A binder for this site has to satisfy two kinds of chemistry at once. Aromatic side chains offer surfaces to pack against, while the loops around them present charges, hydroxyls and backbone groups that are costly to take out of water without a partner. The target was an AMP-binding enzyme C-terminal domain-containing protein from Dehalobacter, possibly just one domain of it.

Target sequence: MSGYAALPDSEILNGRELDGLIVNDKFVSYYQVESALYNYPKVFEAGVIVNSQDGESVILKVYLALEDSFSAKEEREQYCLKVEQYIRNSFSFKMPIRVLIREKLPMTRSGKILRSVLRDY

Starting 90-residue minibinder: VSEEELRAAKRKFRHNLRLYTRYLFLRERIRLLAQGEEPPAEFEEDGEFDLSDMIILQMFAGADLAAYEAKLAYLRAMAERYEAEVARQQ

The two are predicted to dock like this:
């Protein structure tokens, strides 16, 4: 898994928007982050994107669908903070990370995250 | 084997099954398209090919698929054991 940053297909990277970001001079794909999240407790589905807007810092948005819902708002907020810390420590991210829980994520029939739809969430 | 280890195995099973299922889908779809065929409904895709698809294809390029299927079978057995343990506690 740690070899994702070494993917050499320049044609794919040059011909499309990068589905990742540079951290400490290394490329980290959104798929790598999603893969790490699939191992985190309660995570059923994960979708990761970057949200950058004029005049704002780059924000890493982490969308989660969970195995179980939380009955208390405070419990959900604490879970989101733990997920944020987990991802920040795992990838040494320095930008803001926003964890958003959803009932389900936009996916193809085959289970692929529709990242273009996530950008409009 | 602890209950938490069994629960983690259930999560790992689900994720690895999804990954392998996605790989098989991509492989067959690409094969059909390369032959100039229109993919049937079960191989239609409403998303664009992207880096995650390339990563999945590369993960299985040169992989021992029989070994991977054995891993899935092991994880399935652990997940089933977890479900049985939970049911017994009810």
């Amino acid at each position: 898994m740690s070899g994702y940053a070494a993917l050499p297909d320049s044609e794919i990277l040059n011909g499309r928007e990068l589905d990742g970001l540079i951290v400490n001079d290394k490329f980290v794909s959104y798929y790598q982050v999603e893969s790490a999240l699939y191992n985190y407790p309660k995570v059923f589905e994960a979708g990761v994107i970057v949200n950058s807007q004029d005049g704002e810092s780059v924000i890493l948005k982490v969308y989660l669908a969970l195995e179980d819902s939380f009955s208390a708002k405070e419990e959900r907020e604490q879970y989101c903070l733990k997920v944020e810390q987990y991802i920040r420590n795992s990838f040494s991210f320095k930008m803001p990370i926003r964890v958003l829980i959803r009932e389900k994520l936009p996916m193809t029939r085959s289970g692929k995250i529709l990242r273009s739809v996530l950008r409009d969430y | 084997v602890s209950e938490e280890e069994l629960r983690a195995a259930k999560r790992k099973f689900r994720h690895n099954l999804r990954l392998y299922t996605r790989y098989l889908f991509l492989r067959e779809r690409i094969r059909l398209l390369a032959q100039g065929e229109e993919p049937p409904a079960e191989f239609e895709e409403d998303g664009e090919f992207d880096l995650s698809d390339m990563i999945i294809l590369q993960m299985f390029a040169g992989a021992d698929l029989a070994a991977y299927e054995a891993k899935l079978a092991y994880l399935r057995a652990m997940a089933e054991r977890y479900e049985a343990e939970v049911a017994r506690q009810q």

Every structure and effect on binding described here came from computation, not experiment.

In the starting model, binder helix 1 ran from target Glu67 and Tyr38 to target Ser110. Helix 2 met the target loop spanning Thr108 to Lys112, and helix 3 covered target Phe27 and Tyr31. Each mutant was made from the current lead, initially the starting design, and compared with it. All replacements were in the binder.

## Mutant 1: positions 11, 45 and 50

Arg11→Val, Glu45→Gln and Asp50→Arg together decreased predicted affinity. Binder Arg11 had rested against target Pro41 and Glu67, and binder Glu45 against target Thr108. Binder Asp50 had formed a salt bridge with target Lys112 while lying near the like-charged target Asp19, so reversing its charge may have traded one repulsion for another. The mutant could not be placed reliably, and no replacement could be singled out.

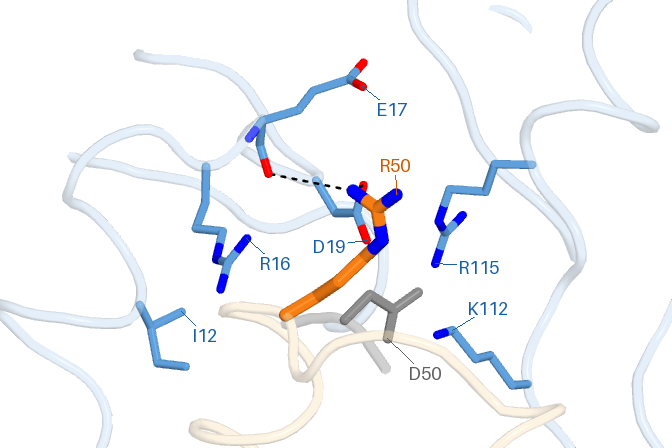
Asp50→Arg, with the old side chain in gray, the new one in orange and target residues, including Asp19 and Lys112, in blue. Dashes in these pictures mark polar contacts in a single prediction; the text follows the consensus of the predictions, so the two can differ.

## Mutant 2: positions 42, 45 and 53

Predicted affinity decreased with Glu42→Gln, Glu45→Tyr and Asp53→Trp. The original side chains had, respectively, grazed target Arg109, leaned on target Thr108 and paired with target Lys112. Removing acids beside this basic loop was a plausible cost, though the new binding geometry was uncertain.

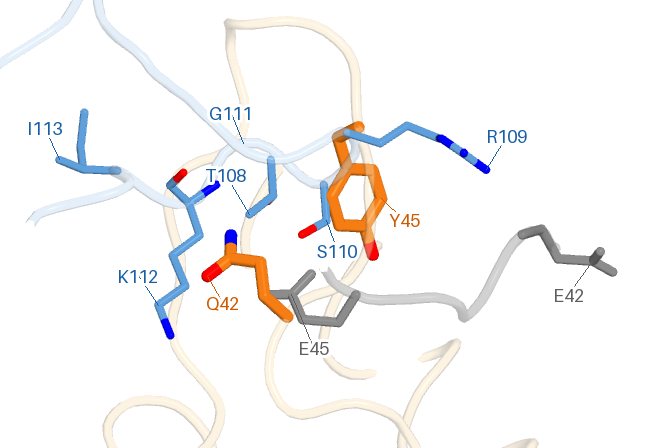
Glu45→Tyr and Glu42→Gln, overlaid on the earlier design's pose, beside target Thr108, Arg109 and Lys112.

## Mutant 3: position 46

Asp46→Glu greatly increased predicted affinity, and this mutant became the current lead. On helix 2, the aspartate had only packed against target Thr108. Glutamate kept that contact, hydrogen-bonded to target Thr108 and Ser110, and used its backbone to bond with target Lys112. The extra methylene may have helped the carboxylate reach the loop's hydroxyls in this background.

Contacts shifted elsewhere too. Binder Arg11 gained a salt bridge to target Glu67, while binder Arg18 and Arg22 lost their hydrogen bonds to target Phe44 and Ser110, respectively.

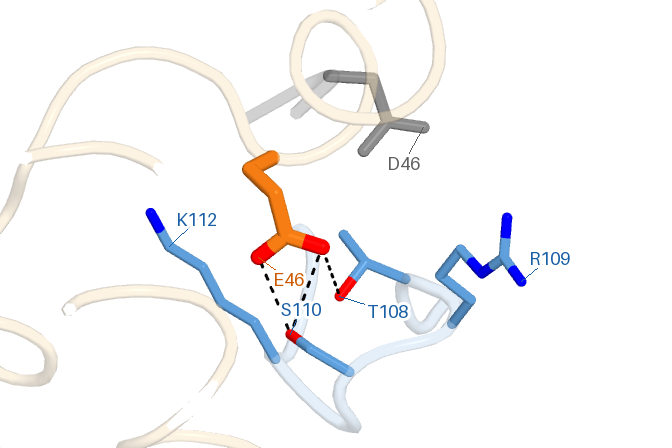
Asp46→Glu beside target Thr108, Ser110 and Lys112, with the old binder overlaid on the new pose.

## Mutant 4: position 15

His15→Asn increased predicted affinity and was carried forward. The histidine on helix 1 had lain against target Tyr38, whereas asparagine hydrogen-bonded to that residue's backbone. A compact amide probably suited this stretch of main chain better than a ring did. Binder Arg18 also regained its bond to the backbone of target Phe44, although it lost a salt bridge to target Glu45.

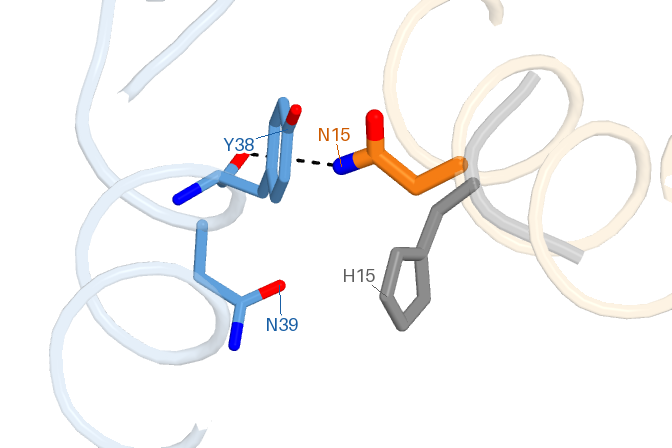
His15→Asn next to target Tyr38 and Asn39.

## Mutant 5: position 22

Arg22→Asp caused a large decrease in predicted affinity. This helix 1 arginine had packed against target Ser110 and Lys112, despite sharing the lysine's charge. An acid might have seemed the better partner, but the mutant yielded no dependable model of the complex. Aspartate may have been too short to preserve the packing, or poorly tolerated near the binder acids already surrounding that lysine.

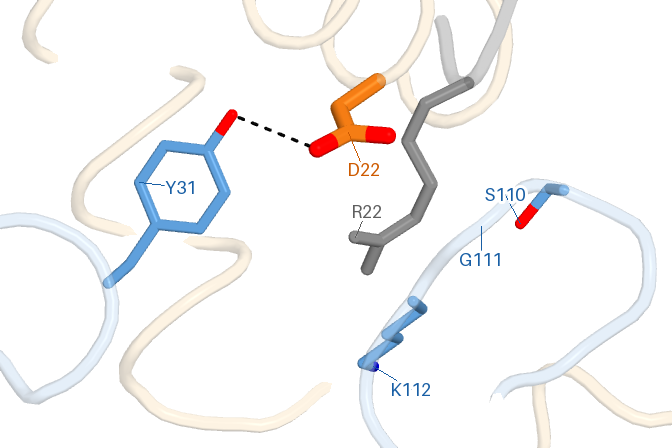
Arg22→Asp with target Tyr31, Ser110, Gly111 and Lys112.

## Mutant 6: position 14

With Arg14→Met, predicted affinity decreased sharply. From helix 1, the arginine had hydrogen-bonded to the backbone of target Val43, lain against target Phe44 and formed a salt bridge with target Glu67. Methionine offers length but neither charge nor a side-chain hydrogen-bond donor, which may be why no convincing bound arrangement emerged.

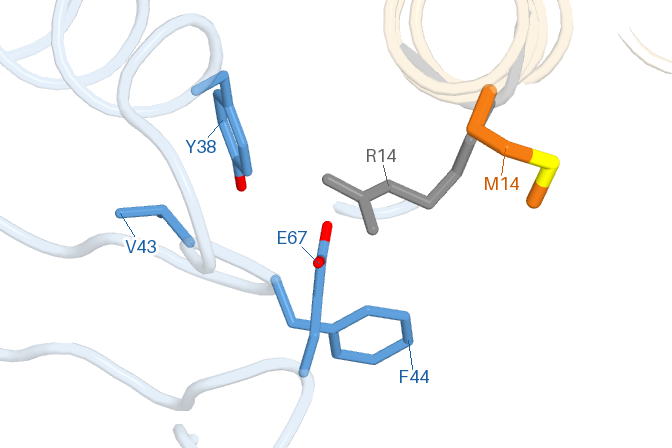
Arg14→Met, superimposed on the earlier design's pose, near target Val43, Phe44 and Glu67.

## Mutant 7: position 57

Leu57→Ala left predicted affinity about the same and was not kept. Neither side chain at this helix 3 position made a lasting contact with the target. Binder Met59 lost its contact with target Tyr31 at no evident cost.

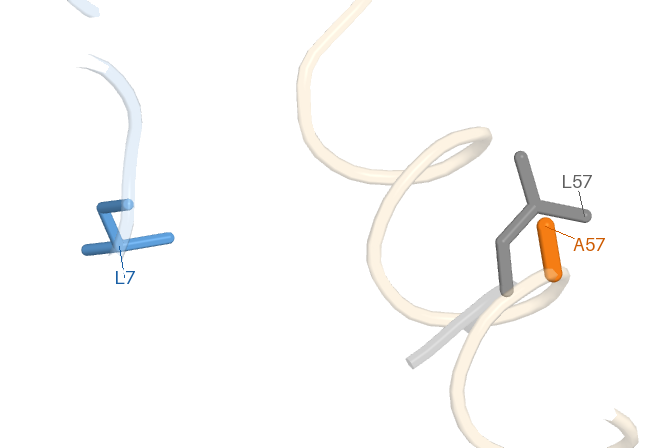
Leu57→Ala with target Leu7.

## Mutant 8: positions 15, 30 and 54

Combining Asn15→Ile, Ile30→Trp and Met54→Glu greatly decreased predicted affinity. Of the original residues, only binder Asn15 had steadily engaged the target in the current lead, through the backbone of target Tyr38. An isoleucine side chain cannot make that hydrogen bond. However, the mutant's placement was unresolved, and the other replacements could also have contributed.

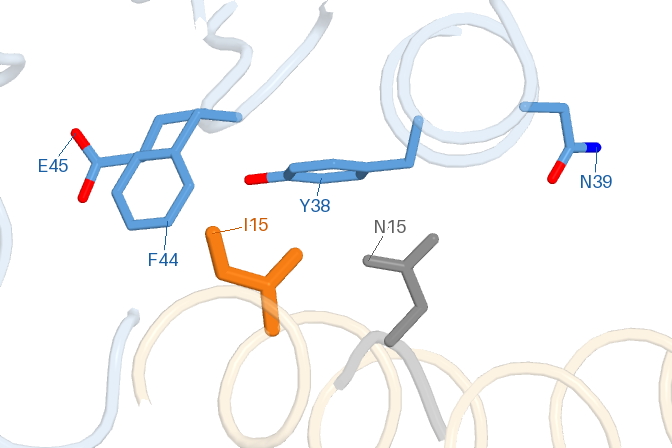
Asn15→Ile near target Tyr38, Asn39 and Phe44.

## Mutant 9: position 11

Arg11→Lys decreased predicted affinity. The helix 1 arginine had packed against target Pro41 and paired with target Glu67. Lysine kept the salt bridge, touched target Asn39 instead of the proline, and hydrogen-bonded to the backbones of target Tyr38, Tyr40 and Val43. These contacts did not explain the decrease, a reminder that added hydrogen bonds need not improve a design.

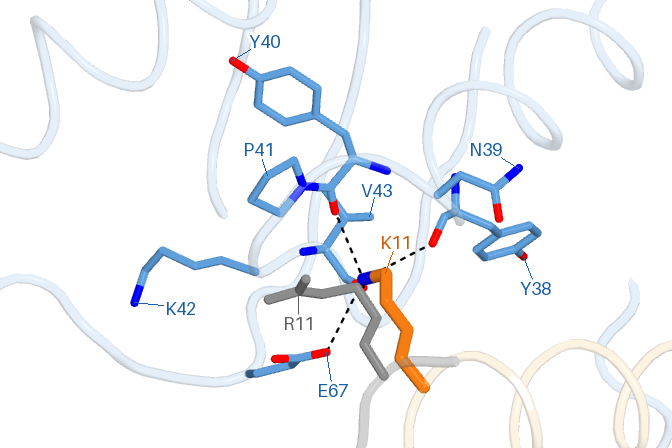
Arg11→Lys among target Tyr38, Asn39, Pro41, Val43 and Glu67.

## Mutant 10: position 51

Leu51→Glu brought a decrease in predicted affinity. On helix 3, the leucine had contacted target Asp19 and Phe27, and glutamate retained only the latter. A carboxylate beside an aromatic ring and another acid was probably a poor substitute for a nonpolar side chain. New hydrogen bonds from binder Arg22 and Glu46 to target Ser110 did not make up the difference.

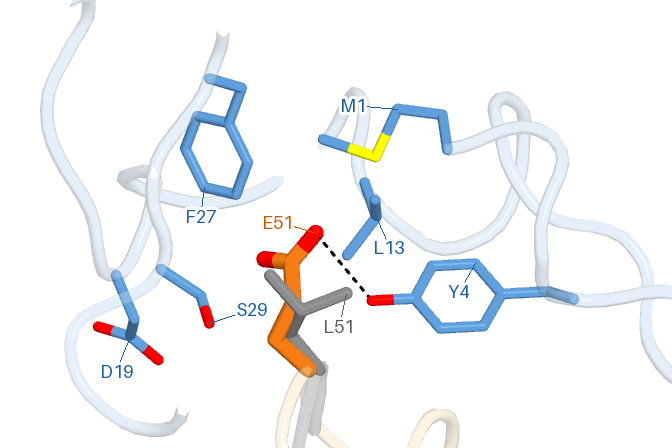
Leu51→Glu near target Asp19, Phe27 and Ser29.

## Mutant 11: position 22

After Arg22→Leu, predicted affinity decreased. Leucine preserved the packing against target Ser110 and Lys112, added target Gly111 and removed the like-charge pairing, so the contacts gave no clear reason. One possibility was that a wholly nonpolar side chain suited this polar loop less well.

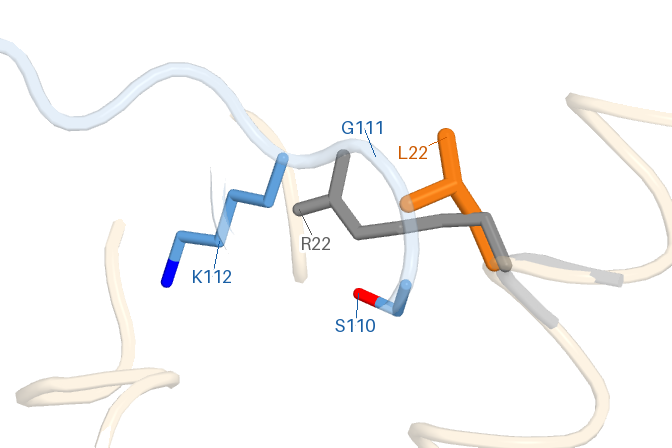
Arg22→Leu beside target Ser110, Gly111 and Lys112.

## Mutant 12: position 34

Ala34→Gln made no appreciable difference to predicted affinity, and the current lead stood. This helix 1 position had no persistent contact with the target before or after, so the added amide apparently had nothing to act on.

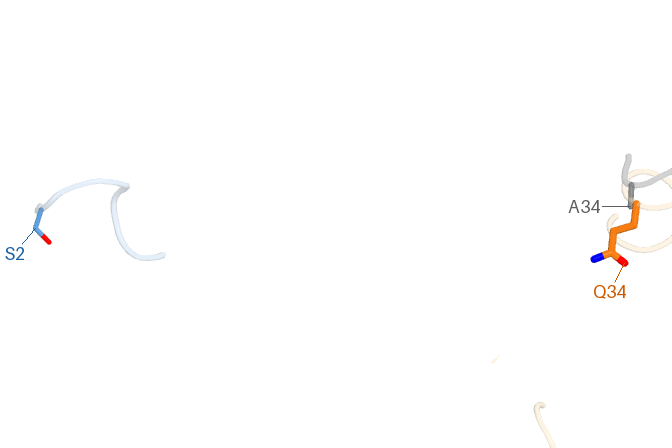
Ala34→Gln with target Ser2.

## Mutant 13: positions 7, 21 and 25

Arg7→Ala, Thr21→Val and Phe25→Val jointly increased predicted affinity, and all three helix 1 replacements entered the current lead. Binder position 7 stayed peripheral, brushing target Asp68 before and Glu67 afterward. Binder Val21 packed against target Ser110, which the threonine had not steadily reached, and binder Val25 maintained the phenylalanine's contact with the same serine. Compact nonpolar groups may have fitted the loop well, but no replacement was tested alone.

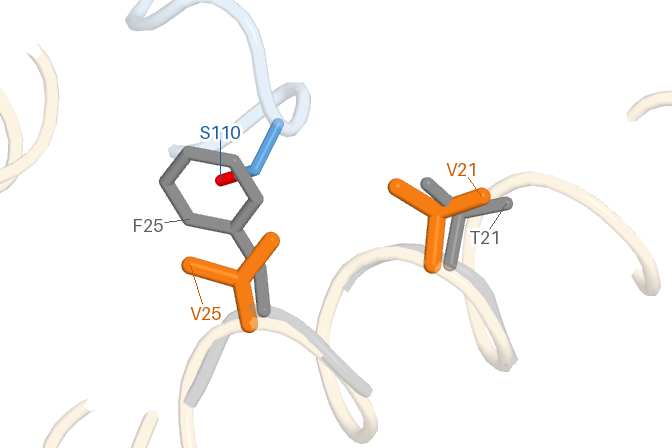
Phe25→Val and Thr21→Val beside target Ser110.

## Mutant 14: position 14

Arg14→Val decreased predicted affinity. Valine made no stable contact with the target, giving up the arginine's interactions with target Val43, Phe44 and Glu67. Taken with the methionine mutant, this suggested that the position needed a charged, hydrogen-bonding tip as well as reach.

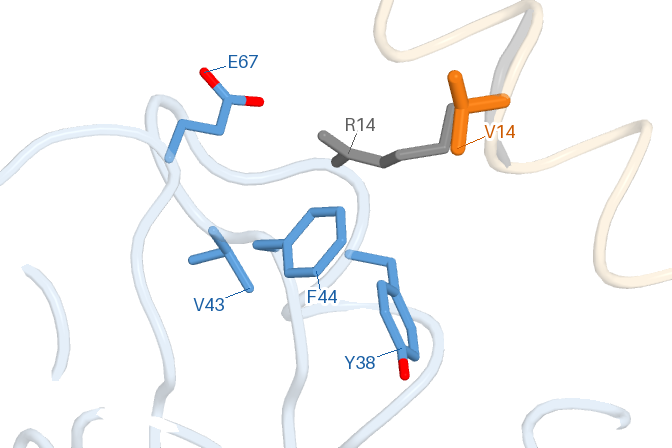
Arg14→Val with target Tyr38, Val43, Phe44 and Glu67.

## Mutant 15: position 46

The reversion Glu46→Asp left predicted affinity essentially unchanged, and glutamate was retained. This time aspartate made the same hydrogen bonds to target Thr108, Ser110 and Lys112, which it had lacked in the starting design. The intervening replacements may have seated the binder so that the shorter acid could reach. Engaging the loop therefore seemed to matter more than side-chain length itself.

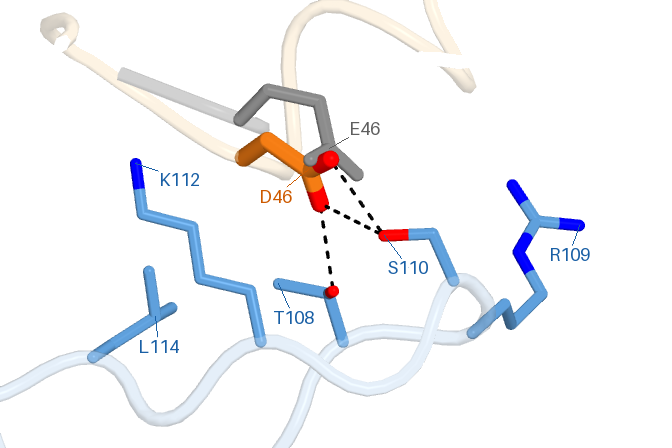
Glu46→Asp next to target Thr108, Ser110 and Lys112.

## Mutant 16: position 55

Ile55→Ser produced a steep decrease in predicted affinity. The helix 3 isoleucine had sat against target Tyr31, and with serine the binder could not be positioned with confidence. A small hydroxyl-bearing side chain probably provided too little nonpolar surface to cover the ring.

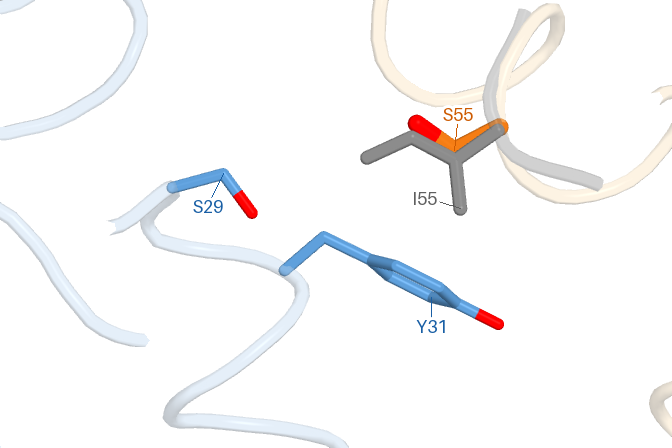
Ile55→Ser, overlaid on the earlier design's pose, beside target Ser29 and Tyr31.

## Mutant 17: position 23

With Tyr23→Phe, predicted affinity held roughly steady, and the replacement was not adopted. Neither ring on helix 1 consistently touched the target, so the hydroxyl appeared dispensable. Binder Val21 lost its contact with target Ser110, a reason for caution in crediting that contact for the gain in mutant 13.

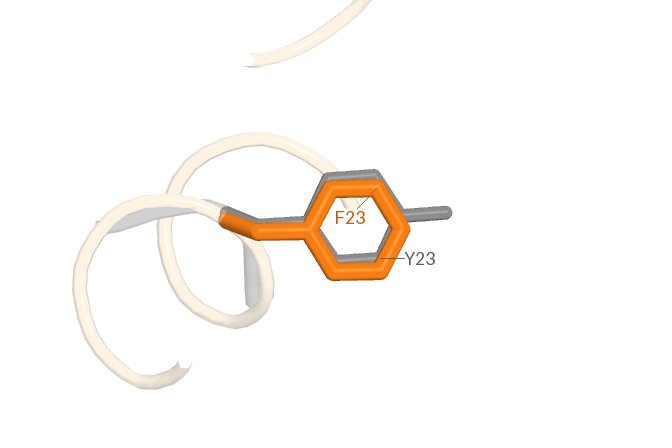
Tyr23→Phe, with no target residue near enough to be drawn.

## Mutant 18: position 22

Arg22→Asn had little effect on predicted affinity, so arginine stayed. Its packing along target Ser110, Gly111 and Lys112 gave way to a backbone-to-backbone hydrogen bond with the serine, while the packing of binder Arg18 shifted from target Phe44 to Gly111. A positive charge was apparently unnecessary here. A neutral polar residue seemed more acceptable than leucine or aspartate, although those were tested in an earlier lead.

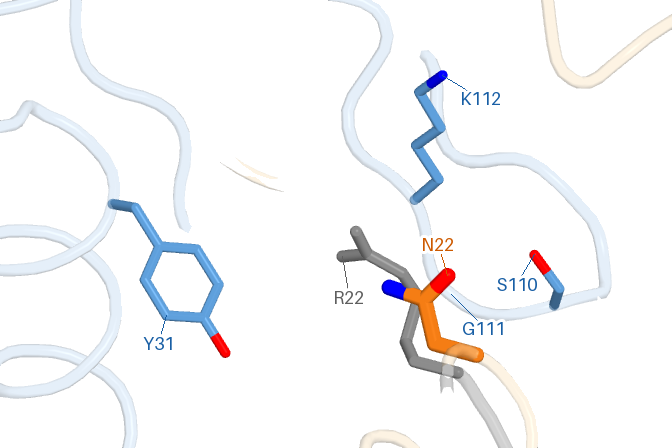
Arg22→Asn near target Tyr31, Ser110, Gly111 and Lys112.

## Mutant 19: position 11

Arg11→Asn strongly decreased predicted affinity. Arginine had lain against target Asn39 and Pro41 and formed a salt bridge with target Glu67, whereas asparagine only skimmed target Tyr38, Val43 and Glu67. The milder loss with lysine suggested that length and positive charge both helped, with arginine's shape the best fit among those tried.

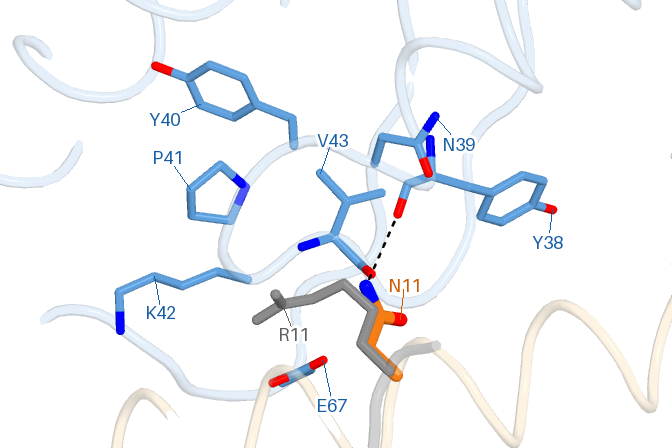
Arg11→Asn among target Tyr38, Asn39, Pro41, Val43 and Glu67.

## The final lead and what the target favored

Mutant 13 was the best design overall, with far higher predicted affinity than the start and a confidently modelled interface. It carried Arg7→Ala, His15→Asn, Thr21→Val, Phe25→Val and Asp46→Glu.

Final sequence: VSEEELAAAKRKFRNNLRLYVRYLVLRERIRLLAQGEEPPAEFEEEGEFDLSDMIILQMFAGADLAAYEAKLAYLRAMAERYEAEVARQQ

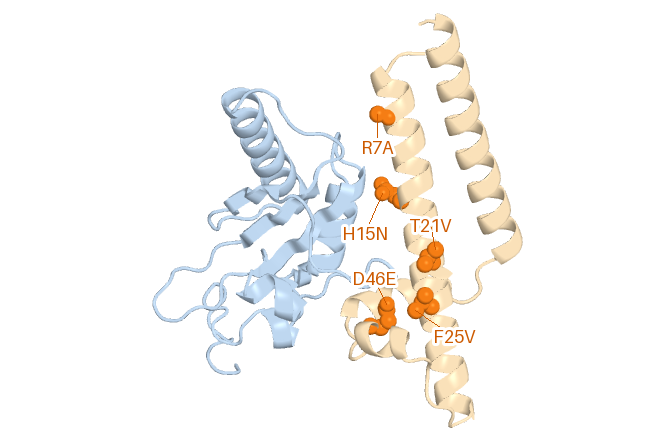
The final complex, with the target in pale blue, the binder in pale orange and side chains that differ from the start as orange spheres.

On helix 1, the predictions favored arginine at binder positions 11 and 14, both reaching target Glu67, and a small amide at binder position 15 to bond with the backbone of target Tyr38. Shorter or uncharged substitutes for either arginine fared worse, as did even lysine at position 11.

At the target's Thr108 to Lys112 loop, they favored an acid at binder position 46 placed to accept hydrogen bonds from the hydroxyls. Glutamate managed this in both backgrounds, and aspartate only in the later one. Binder position 22 accepted arginine or asparagine, with leucine and especially aspartate best avoided. Binder Val21 and Val25 against target Ser110, and binder Asp50 and Asp53 paired with target Lys112, belonged to the favored arrangement but were tested only in combinations.

On helix 3, the predictions favored substantial nonpolar side chains, with binder Leu51 against target Phe27 and binder Ile55 against target Tyr31. The replacements to avoid over these rings were an acid at position 51 and a small polar residue at position 55.